The target was thioredoxin from Synechococcus elongatus.

Target sequence: MLPVVTAQTFSAEVLQAKDPVLVYFWAAWCGPCRLLTPCLEQWHQTASQNLRVVSINADENFTLANRYRLATLPTLIWFADGRIRDRLEGISDREALQTFLKRYQPVANAV

Starting antibody Fv: VH: DVQLQESGPSLVKPSQTLSLTCSVTGDSLTSRPGSWIRKFPGNRLEYMGYVFLRTMKRYNPSLKSRISITRDTSKNQYYLDLNSVTTEDTATYYCANLESGYWGQGTLVTVSA VL: DIVLTQSPATLSVTPGNSVSLSCRASQSVYRELHWYQQKSHESPRLLIKYASERFSGIPSRFRGRGRGTRFRLSINSVETEDFGMYFCQQSFGQLATFGGGTKLEIK

Folding the sequences together gives this model.
Amino acid sequence: MLPVVTAQTFSAEVLQAKDPVLVYFWAAWCGPCRLLTPCLEQWHQTASQNLRVVSINADENFTLANRYRLATLPTLIWFADGRIRDRLEGISDREALQTFLKRYQPVANAV
Amino acid sequence: DVQLQESGPSLVKPSQTLSLTCSVTGDSLTSRPGSWIRKFPGNRLEYMGYVFLRTMKRYNPSLKSRISITRDTSKNQYYLDLNSVTTEDTATYYCANLESGYWGQGTLVTVSA
Amino acid sequence: DIVLTQSPATLSVTPGNSVSLSCRASQSVYRELHWYQQKSHESPRLLIKYASERFSGIPSRFRGRGRGTRFRLSINSVETEDFGMYFCQQSFGQLATFGGGTKLEIK
Repeated sequence: MLPVVTAQTFSAEVLQAKDPVLVYFWAAWCGPCRLLTPCLEQWHQTASQNLRVVSINADENFTLANRYRLATLPTLIWFADGRIRDRLEGISDREALQTFLKRYQPVANAV
Repeated sequence: DVQLQESGPSLVKPSQTLSLTCSVTGDSLTSRPGSWIRKFPGNRLEYMGYVFLRTMKRYNPSLKSRISITRDTSKNQYYLDLNSVTTEDTATYYCANLESGYWGQGTLVTVSA
Repeated sequence: DIVLTQSPATLSVTPGNSVSLSCRASQSVYRELHWYQQKSHESPRLLIKYASERFSGIPSRFRGRGRGTRFRLSINSVETEDFGMYFCQQSFGQLATFGGGTKLEIK
């Protein structure tokens, strides 16, 4: 299970986080989300604590979905130091997701 | 339980705007996309589009310049406006939530002079 | 758009016999393929979700299978209440689409 973030916890868990945070926006009615959520959960179970993955249900967090102007689901947004560093929208391919996740494998393993 | 019900005119003249309302009871409209589907004579189903977020609306390309789907969360309603109708728009119109399998009863709209 | 092509257009069957209906997608929809039944003067009734999961209250004689681009709905021992229209619908693309339908009619 991916950690759940809501509009109430977003600032503390994402904007004020000391380490990079990958934010995954999804909804139960999103077909590609049903394909890709298990992939993210598997990656999260094996990921180091240097990159944290959190999930946000867009159905239940309209203020966040509107703030970040979601045009499609799923949407992945990489935050570091309270700022957006990268954004991936509308993916529906496991390979594309895995390529994106590998790009953010922690350089901290080299530190 | 969730119930969806379509309302609006059953007869519309060509070139006018078809306007329908979907009233939702037993659930919040904000927890799922609002969809419109129509069934033509001859049993063909056409997905018309949905509304979910301020920036997340999707319309069938065949209707894109003519269609608008909007919502009013305070009334738990969503709406279909189809502009510049012709007799080819005669169909039974449904509101639905496809994820949950809930459909309205459908309303027949006839476009004729 | 993801086009769903259903075949055959009409299928005649004697009650008690079994049938299989086909739905083909123009691109992979993985398991995001659903089946509906629609009888005259009724709203569509959801039968199968996600290629193979029977919806609540659907008899076990209805079975779905497939993934990717090829899907089938099987009805074992067709009953008289089963006659009507059958549609496939995909939920993977940005917009849902429906197949053209198969009419199941008495032979």

All structures and binding outcomes here were predicted by computer, and none was measured.

The first trial made the mutation L:Phe92→Gln in CDR-L3 (H: and L: mark the heavy and light chains, each numbered sequentially, and target residues have no prefix). The phenylalanine had rested against the target's Gly31, Pro32, Leu35 and Ser92. According to the prediction, the mutation made the binder far worse at holding the target. No reliable bound structure emerged, but a flexible, polar amide was presumably a poor substitute for a ring on this largely nonpolar patch.

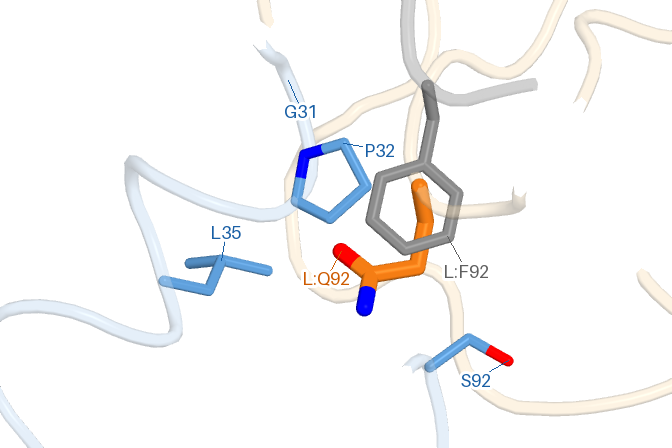
L:Phe92→Gln near the target's Gly31, Pro32, Leu35 and Ser92, with the old side chain gray, the new one orange and target residues blue. Throughout, dashed lines are the polar contacts of just the one model drawn; some don't hold up in repeat predictions, and the text doesn't count them.

The second trial, H:Arg58→Leu in CDR-H2, replaced an arginine that hydrogen-bonded to the backbone of Ala71. Versus the current lead, still the starting design, the variant was predicted to bind far worse. The complex could not be modelled with confidence. Leucine's side chain cannot donate a hydrogen bond, so losing that link was a plausible cause.

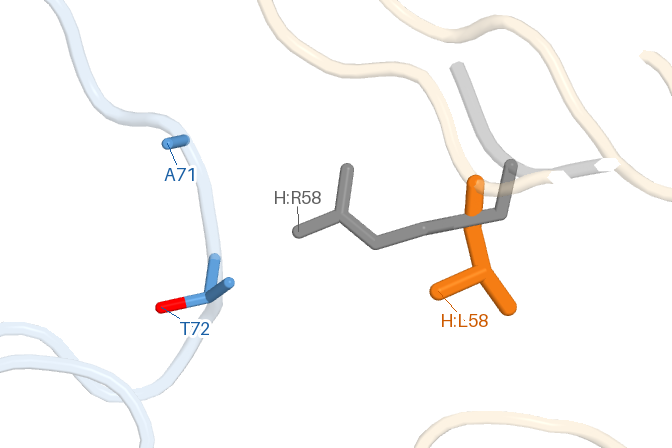
H:Arg58→Leu beside the target's Ala71 and Thr72.

In CDR-H1, H:Pro33→Glu changed a residue that lay against Trp29. Once the glutamate was introduced, the Fv became a much weaker binder in the model. Its placement on the target was too uncertain to read contacts from, though a carboxylate may have been unwelcome beside the tryptophan ring.

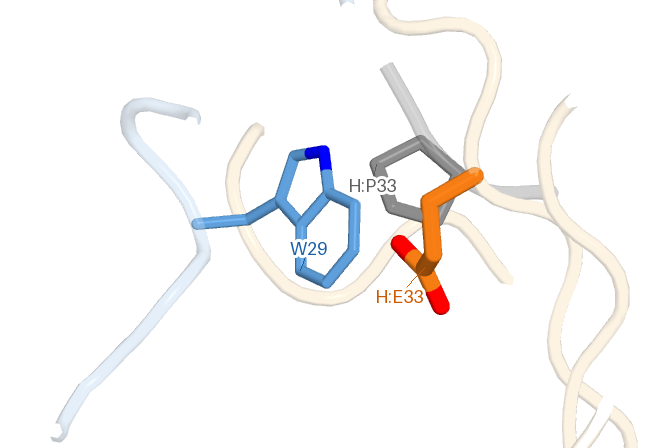
H:Pro33→Glu beside the target's Trp29.

H:Leu53→Thr altered a CDR-H2 residue that touched Phe62 and Ala65 on a target helix. This variant was expected to show much stronger binding, and it became the current lead. Threonine kept the contact with Phe62 and gave up Ala65. Meanwhile, H:Thr55 came to rest against Arg69, and L:Tyr50 gained a hydrogen bond to Arg34. The smaller side chain may have let the loop settle more comfortably against the target.

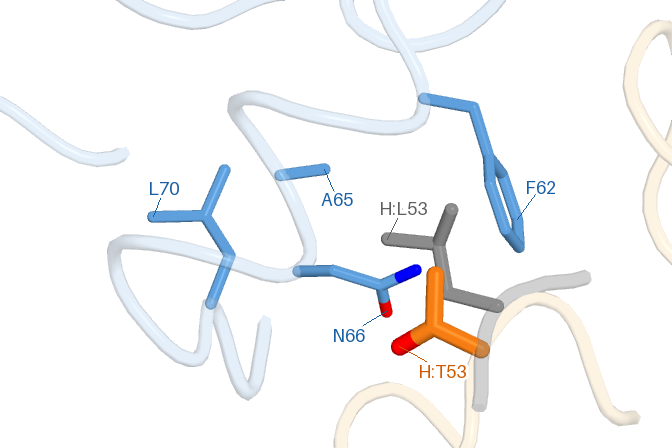
H:Leu53→Thr with the target's Phe62, Ala65, Asn66 and Leu70.

Next door, H:Phe52→Val removed a ring that touched Trp29, Ala58 and Phe62. Predicted binding remained comparable, and the phenylalanine stayed. Valine still reached both aromatic residues, though not Ala58. H:Arg32 gained contact with Phe62 as H:Thr30 lost it, and H:Met56 drew away from Thr72. A smaller hydrophobic side chain apparently covered what mattered here.

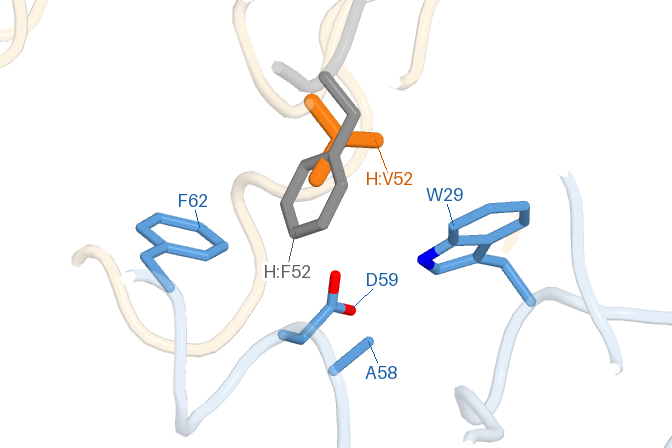
H:Phe52→Val among the target's Trp29, Ala58, Asp59 and Phe62.

In CDR-L2, L:Tyr50→Arg replaced a tyrosine that both leaned on Arg34 and hydrogen-bonded to it. The variant was judged likely to bind about as well as the current lead and was not adopted. The new arginine still lay against Arg34, but without the hydrogen bond and with two positive charges close together. The contacts did not explain why this was tolerated, although the nearby negative charge of L:Glu32 may have softened the repulsion.

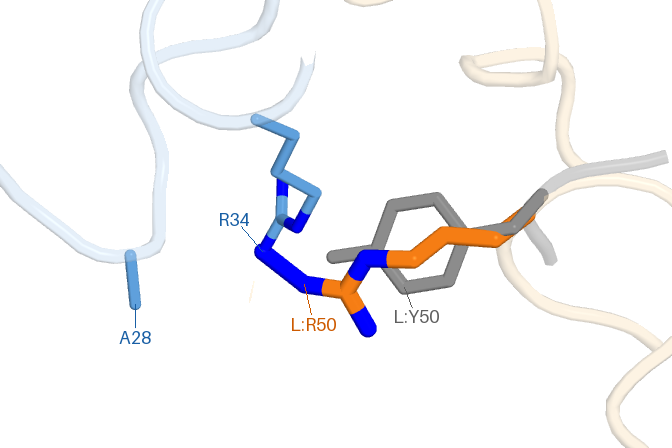
L:Tyr50→Arg with the target's Ala28 and Arg34.

L:Ser91→Leu enlarged a CDR-L3 residue that only grazed Gly31 and Pro32. According to the prediction, this made the binder worse at holding the target. Leucine merely brushed Gly31, while the H:Thr30 contact with Phe62 and the L:Tyr50 hydrogen bond to Arg34 disappeared. The added bulk found no new surface to cover and may have nudged the Fv out of position.

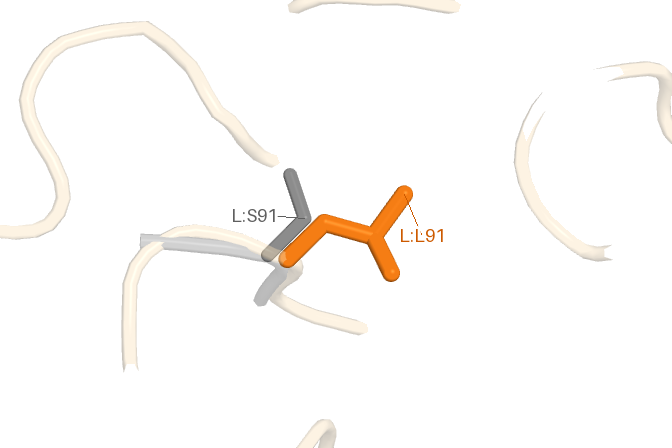
L:Ser91→Leu, with no target residue near enough to be drawn.

The eighth trial, L:Phe92→Lys, returned to the ring lying over Gly31, Pro32, Leu35 and Ser92. Versus the current lead, the modelled variant bound far worse. Lysine held on to Leu35 alone. L:Glu32 traded its contact with Gly31 for one with Leu35, and L:Tyr50 lost its hydrogen bond to Arg34. A narrow chain with a charged tip seemed unable to cover the patch as the flat ring had.

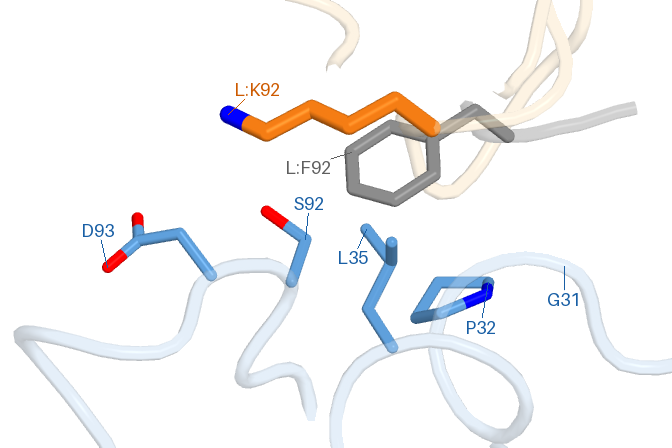
L:Phe92→Lys with the target's Gly31, Pro32, Leu35, Ser92 and Asp93.

In CDR-H3, H:Glu99→Asn changed an acidic residue that sat against Trp29. With asparagine introduced, the Fv was predicted to be a tighter binder, and this design took over as the current lead, carrying H:Thr53 with it. Asparagine kept the Trp29 contact, and a backbone hydrogen bond appeared between H:Arg32 and Asp59. A neutral amide was probably easier to bury beside the tryptophan than a carboxylate. The L:Tyr50 hydrogen bond to Arg34 was lost, another sign that it was dispensable.

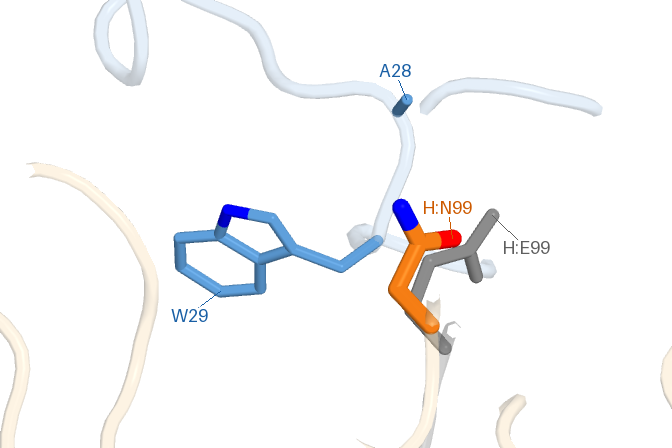
H:Glu99→Asn beside the target's Ala28 and Trp29.

L:Glu32→Gln neutralized a CDR-L1 residue that touched Gly31 and Arg34 and formed a salt bridge with the latter. The variant was expected to show much weaker binding than the current lead. Glutamine touched the same residues and hydrogen-bonded to the backbone of Gly31, while H:Asn99 bonded to the backbone of Trp29. However, the salt bridge was gone, and both H:Arg32 and H:Phe52 lost their hold on Asp59. Because glutamine and glutamate are so alike in shape, the missing charge was the likeliest cause, and the new hydrogen bonds did not make up for it.

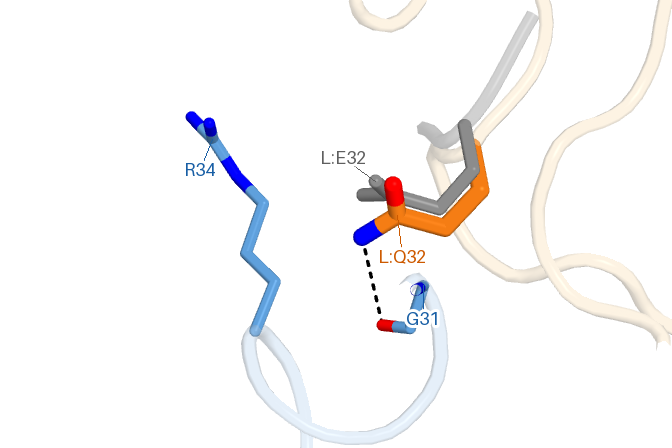
L:Glu32→Gln with the target's Gly31 and Arg34.

H:Pro33→Arg put a long, basic side chain where proline had met Trp29. Computed binding improved, and the mutation joined H:Thr53 and H:Asn99 in the current lead. Arginine also lay against Trp29, while H:Arg32 picked up Phe62 and H:Asn99 picked up Ala28. Replacing the rigid proline with a side chain that could still cover the tryptophan may have let CDR-H1 fit more closely.

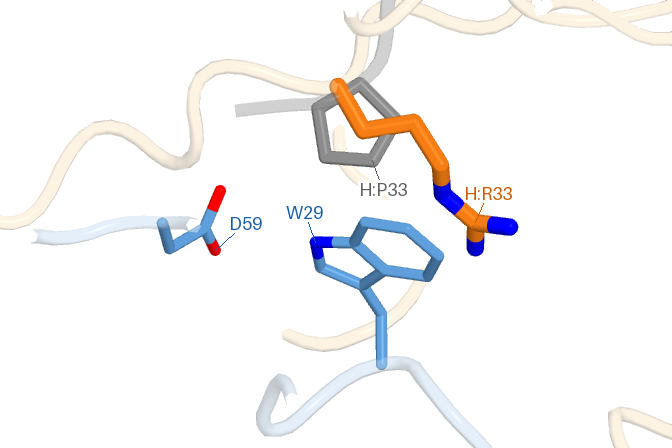
H:Pro33→Arg with the target's Trp29 and Asp59.

L:Phe92→Leu placed an aliphatic side chain at the site touching Gly31, Pro32, Leu35 and Ser92. The model suggested that this variant would bind less avidly than the current lead. Leucine reached only Leu35, and L:Glu32 lost contact with Gly31. The predicted penalty was milder than those seen earlier with glutamine or lysine, so hydrophobicity probably helped, but the breadth of the ring seemed to matter too.

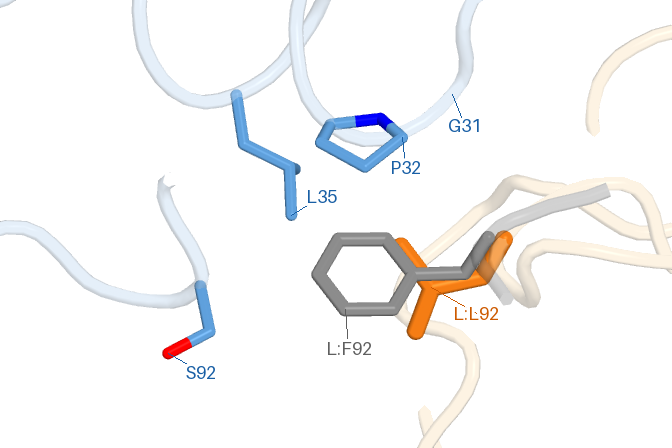
L:Phe92→Leu with the target's Gly31, Pro32, Leu35 and Ser92.

H:Arg33→Glu reversed the charge of the newly installed residue against Trp29. According to the prediction, the binder became worse at holding the target. Glutamate still touched Trp29, so the contacts alone did not account for the decline. Glutamate had now fared poorly here in two backgrounds, which suggested that negative charge was unwelcome near the tryptophan and the acidic Asp59.

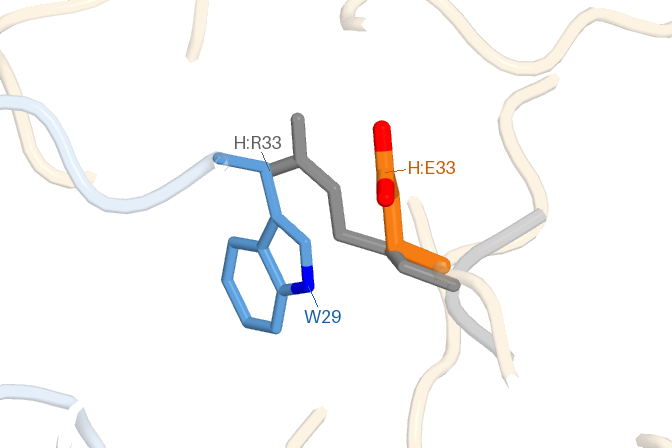
H:Arg33→Glu beside the target's Trp29.

In CDR-H2, H:Arg54→Gln removed a positive charge that sat close to the target's Arg69, itself positive. Versus the current lead, the variant was predicted to bind about equally well, and the arginine was kept. Glutamine made only a glancing contact with Asn66. The apparent repulsion had probably cost little, perhaps because water screened the charges.

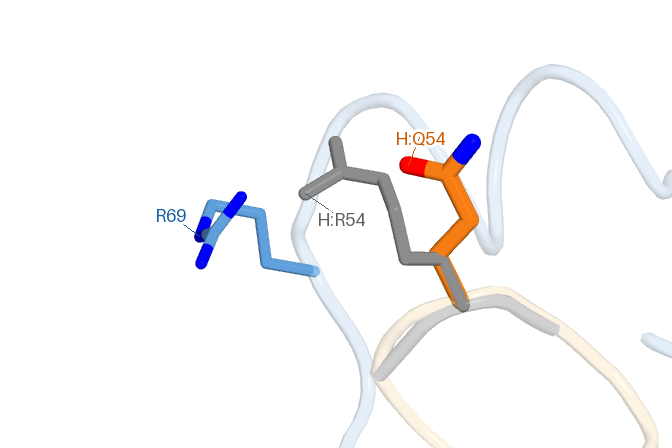
H:Arg54→Gln near the target's Arg69.

L:Phe92→Pro exchanged the aromatic ring on Gly31, Pro32, Leu35 and Ser92 for a small ring tied into the backbone. Once proline was introduced, the Fv became a far weaker binder in the prediction. Proline scarcely reached Gly31 and Pro32. A backbone-to-backbone hydrogen bond that the current lead made between L:Ser91 and Gly31 was lost, as were the contacts of L:Glu32 with Gly31 and of H:Asn99 with Ala28. Proline likely both uncovered the patch and distorted CDR-L3.

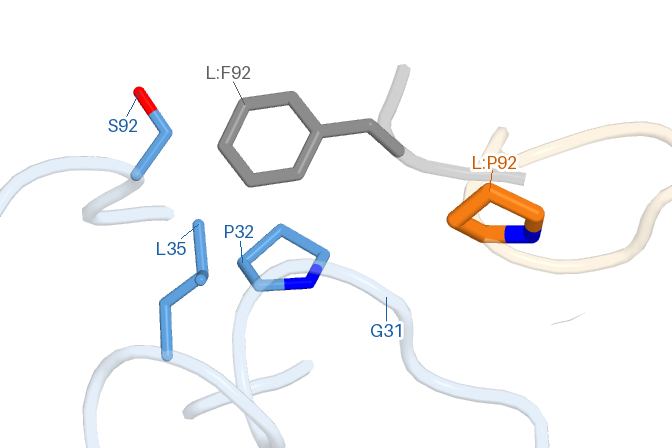
L:Phe92→Pro with the target's Gly31, Pro32, Leu35 and Ser92.

In CDR-L1, L:Tyr30→His changed a residue resting on Leu35. The variant was expected to show binding on par with the current lead, which kept its tyrosine. Histidine made the same contact, suggesting that a smaller ring sufficed and that the tyrosine hydroxyl added little.

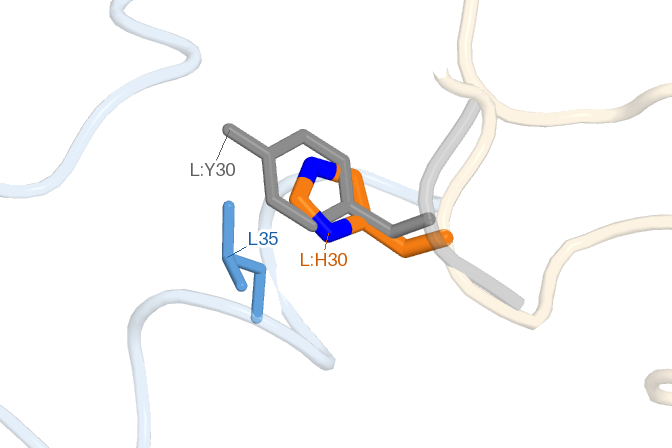
L:Tyr30→His beside the target's Leu35.

H:Arg32→Lys altered a CDR-H1 residue that lay against Phe62 and made a backbone hydrogen bond with Asp59. Predicted binding remained comparable, and the mutation was not carried forward. Lysine preserved both interactions, presumably because neither needed arginine's guanidinium group.

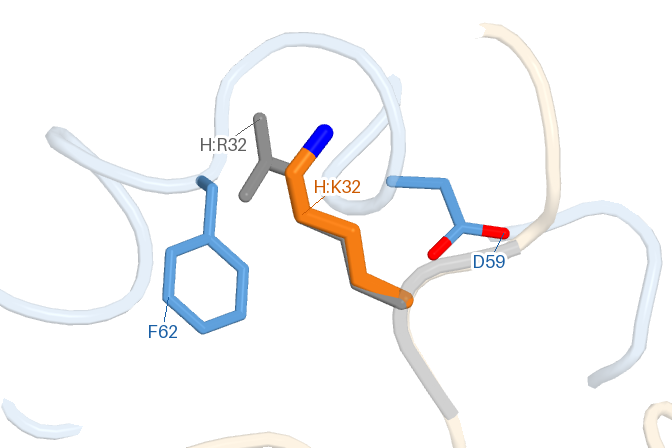
H:Arg32→Lys with the target's Asp59 and Phe62.

H:Arg33→Ile swapped the basic side chain against Trp29 for a branched, nonpolar one. The variant was predicted to bind about as well as the current lead, so arginine stayed. Isoleucine kept the Trp29 contact, while H:Asn99 lost Ala28. Neither that contact nor a positive charge therefore seemed necessary for the earlier gain, which more plausibly came from replacing proline with a residue that could cover the tryptophan without bringing a negative charge.

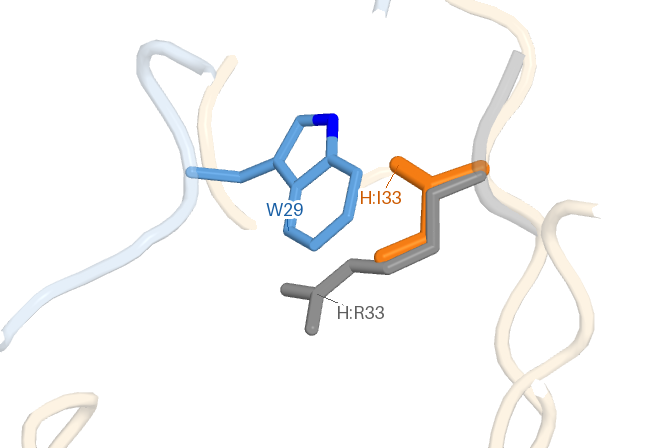
H:Arg33→Ile beside the target's Trp29.

The best design overall combined H:Leu53→Thr, H:Glu99→Asn and H:Pro33→Arg with an unchanged light chain. It was predicted to bind far better than the starting Fv, and its interface was modelled with confidence.

Final sequence: VH: DVQLQESGPSLVKPSQTLSLTCSVTGDSLTSRRGSWIRKFPGNRLEYMGYVFTRTMKRYNPSLKSRISITRDTSKNQYYLDLNSVTTEDTATYYCANLNSGYWGQGTLVTVSA VL: DIVLTQSPATLSVTPGNSVSLSCRASQSVYRELHWYQQKSHESPRLLIKYASERFSGIPSRFRGRGRGTRFRLSINSVETEDFGMYFCQQSFGQLATFGGGTKLEIK

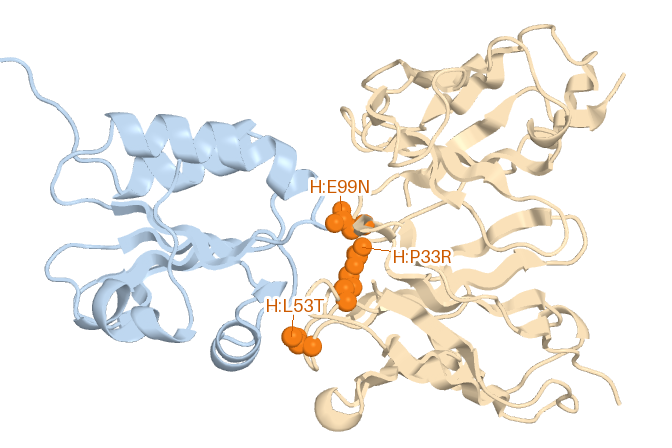
The whole final complex, with the target pale blue, the binder pale orange and the side chains that differ from the start as orange spheres.

On the light chain, the predictions favored a broad aromatic ring at L:92 to cover Gly31, Pro32, Leu35 and Ser92, an acidic residue at L:32 to pair with Arg34, and a small residue at L:91. On the heavy chain, they favored arginine or isoleucine at H:33 and neutral asparagine at H:99 against Trp29, along with a hydrophobic residue at H:52 spanning Trp29 and Phe62. They also preferred compact threonine to leucine at H:53 beside Phe62, and arginine at H:58 to hydrogen-bond with the backbone of Ala71. There was more latitude at H:32, H:54, L:30 and L:50, where the substitutions tried changed predicted binding little. The choices to avoid, by these predictions, were glutamate beside Trp29, extra bulk at L:91, and any loss of the L:92 ring, the L:32 charge or the H:58 hydrogen bond.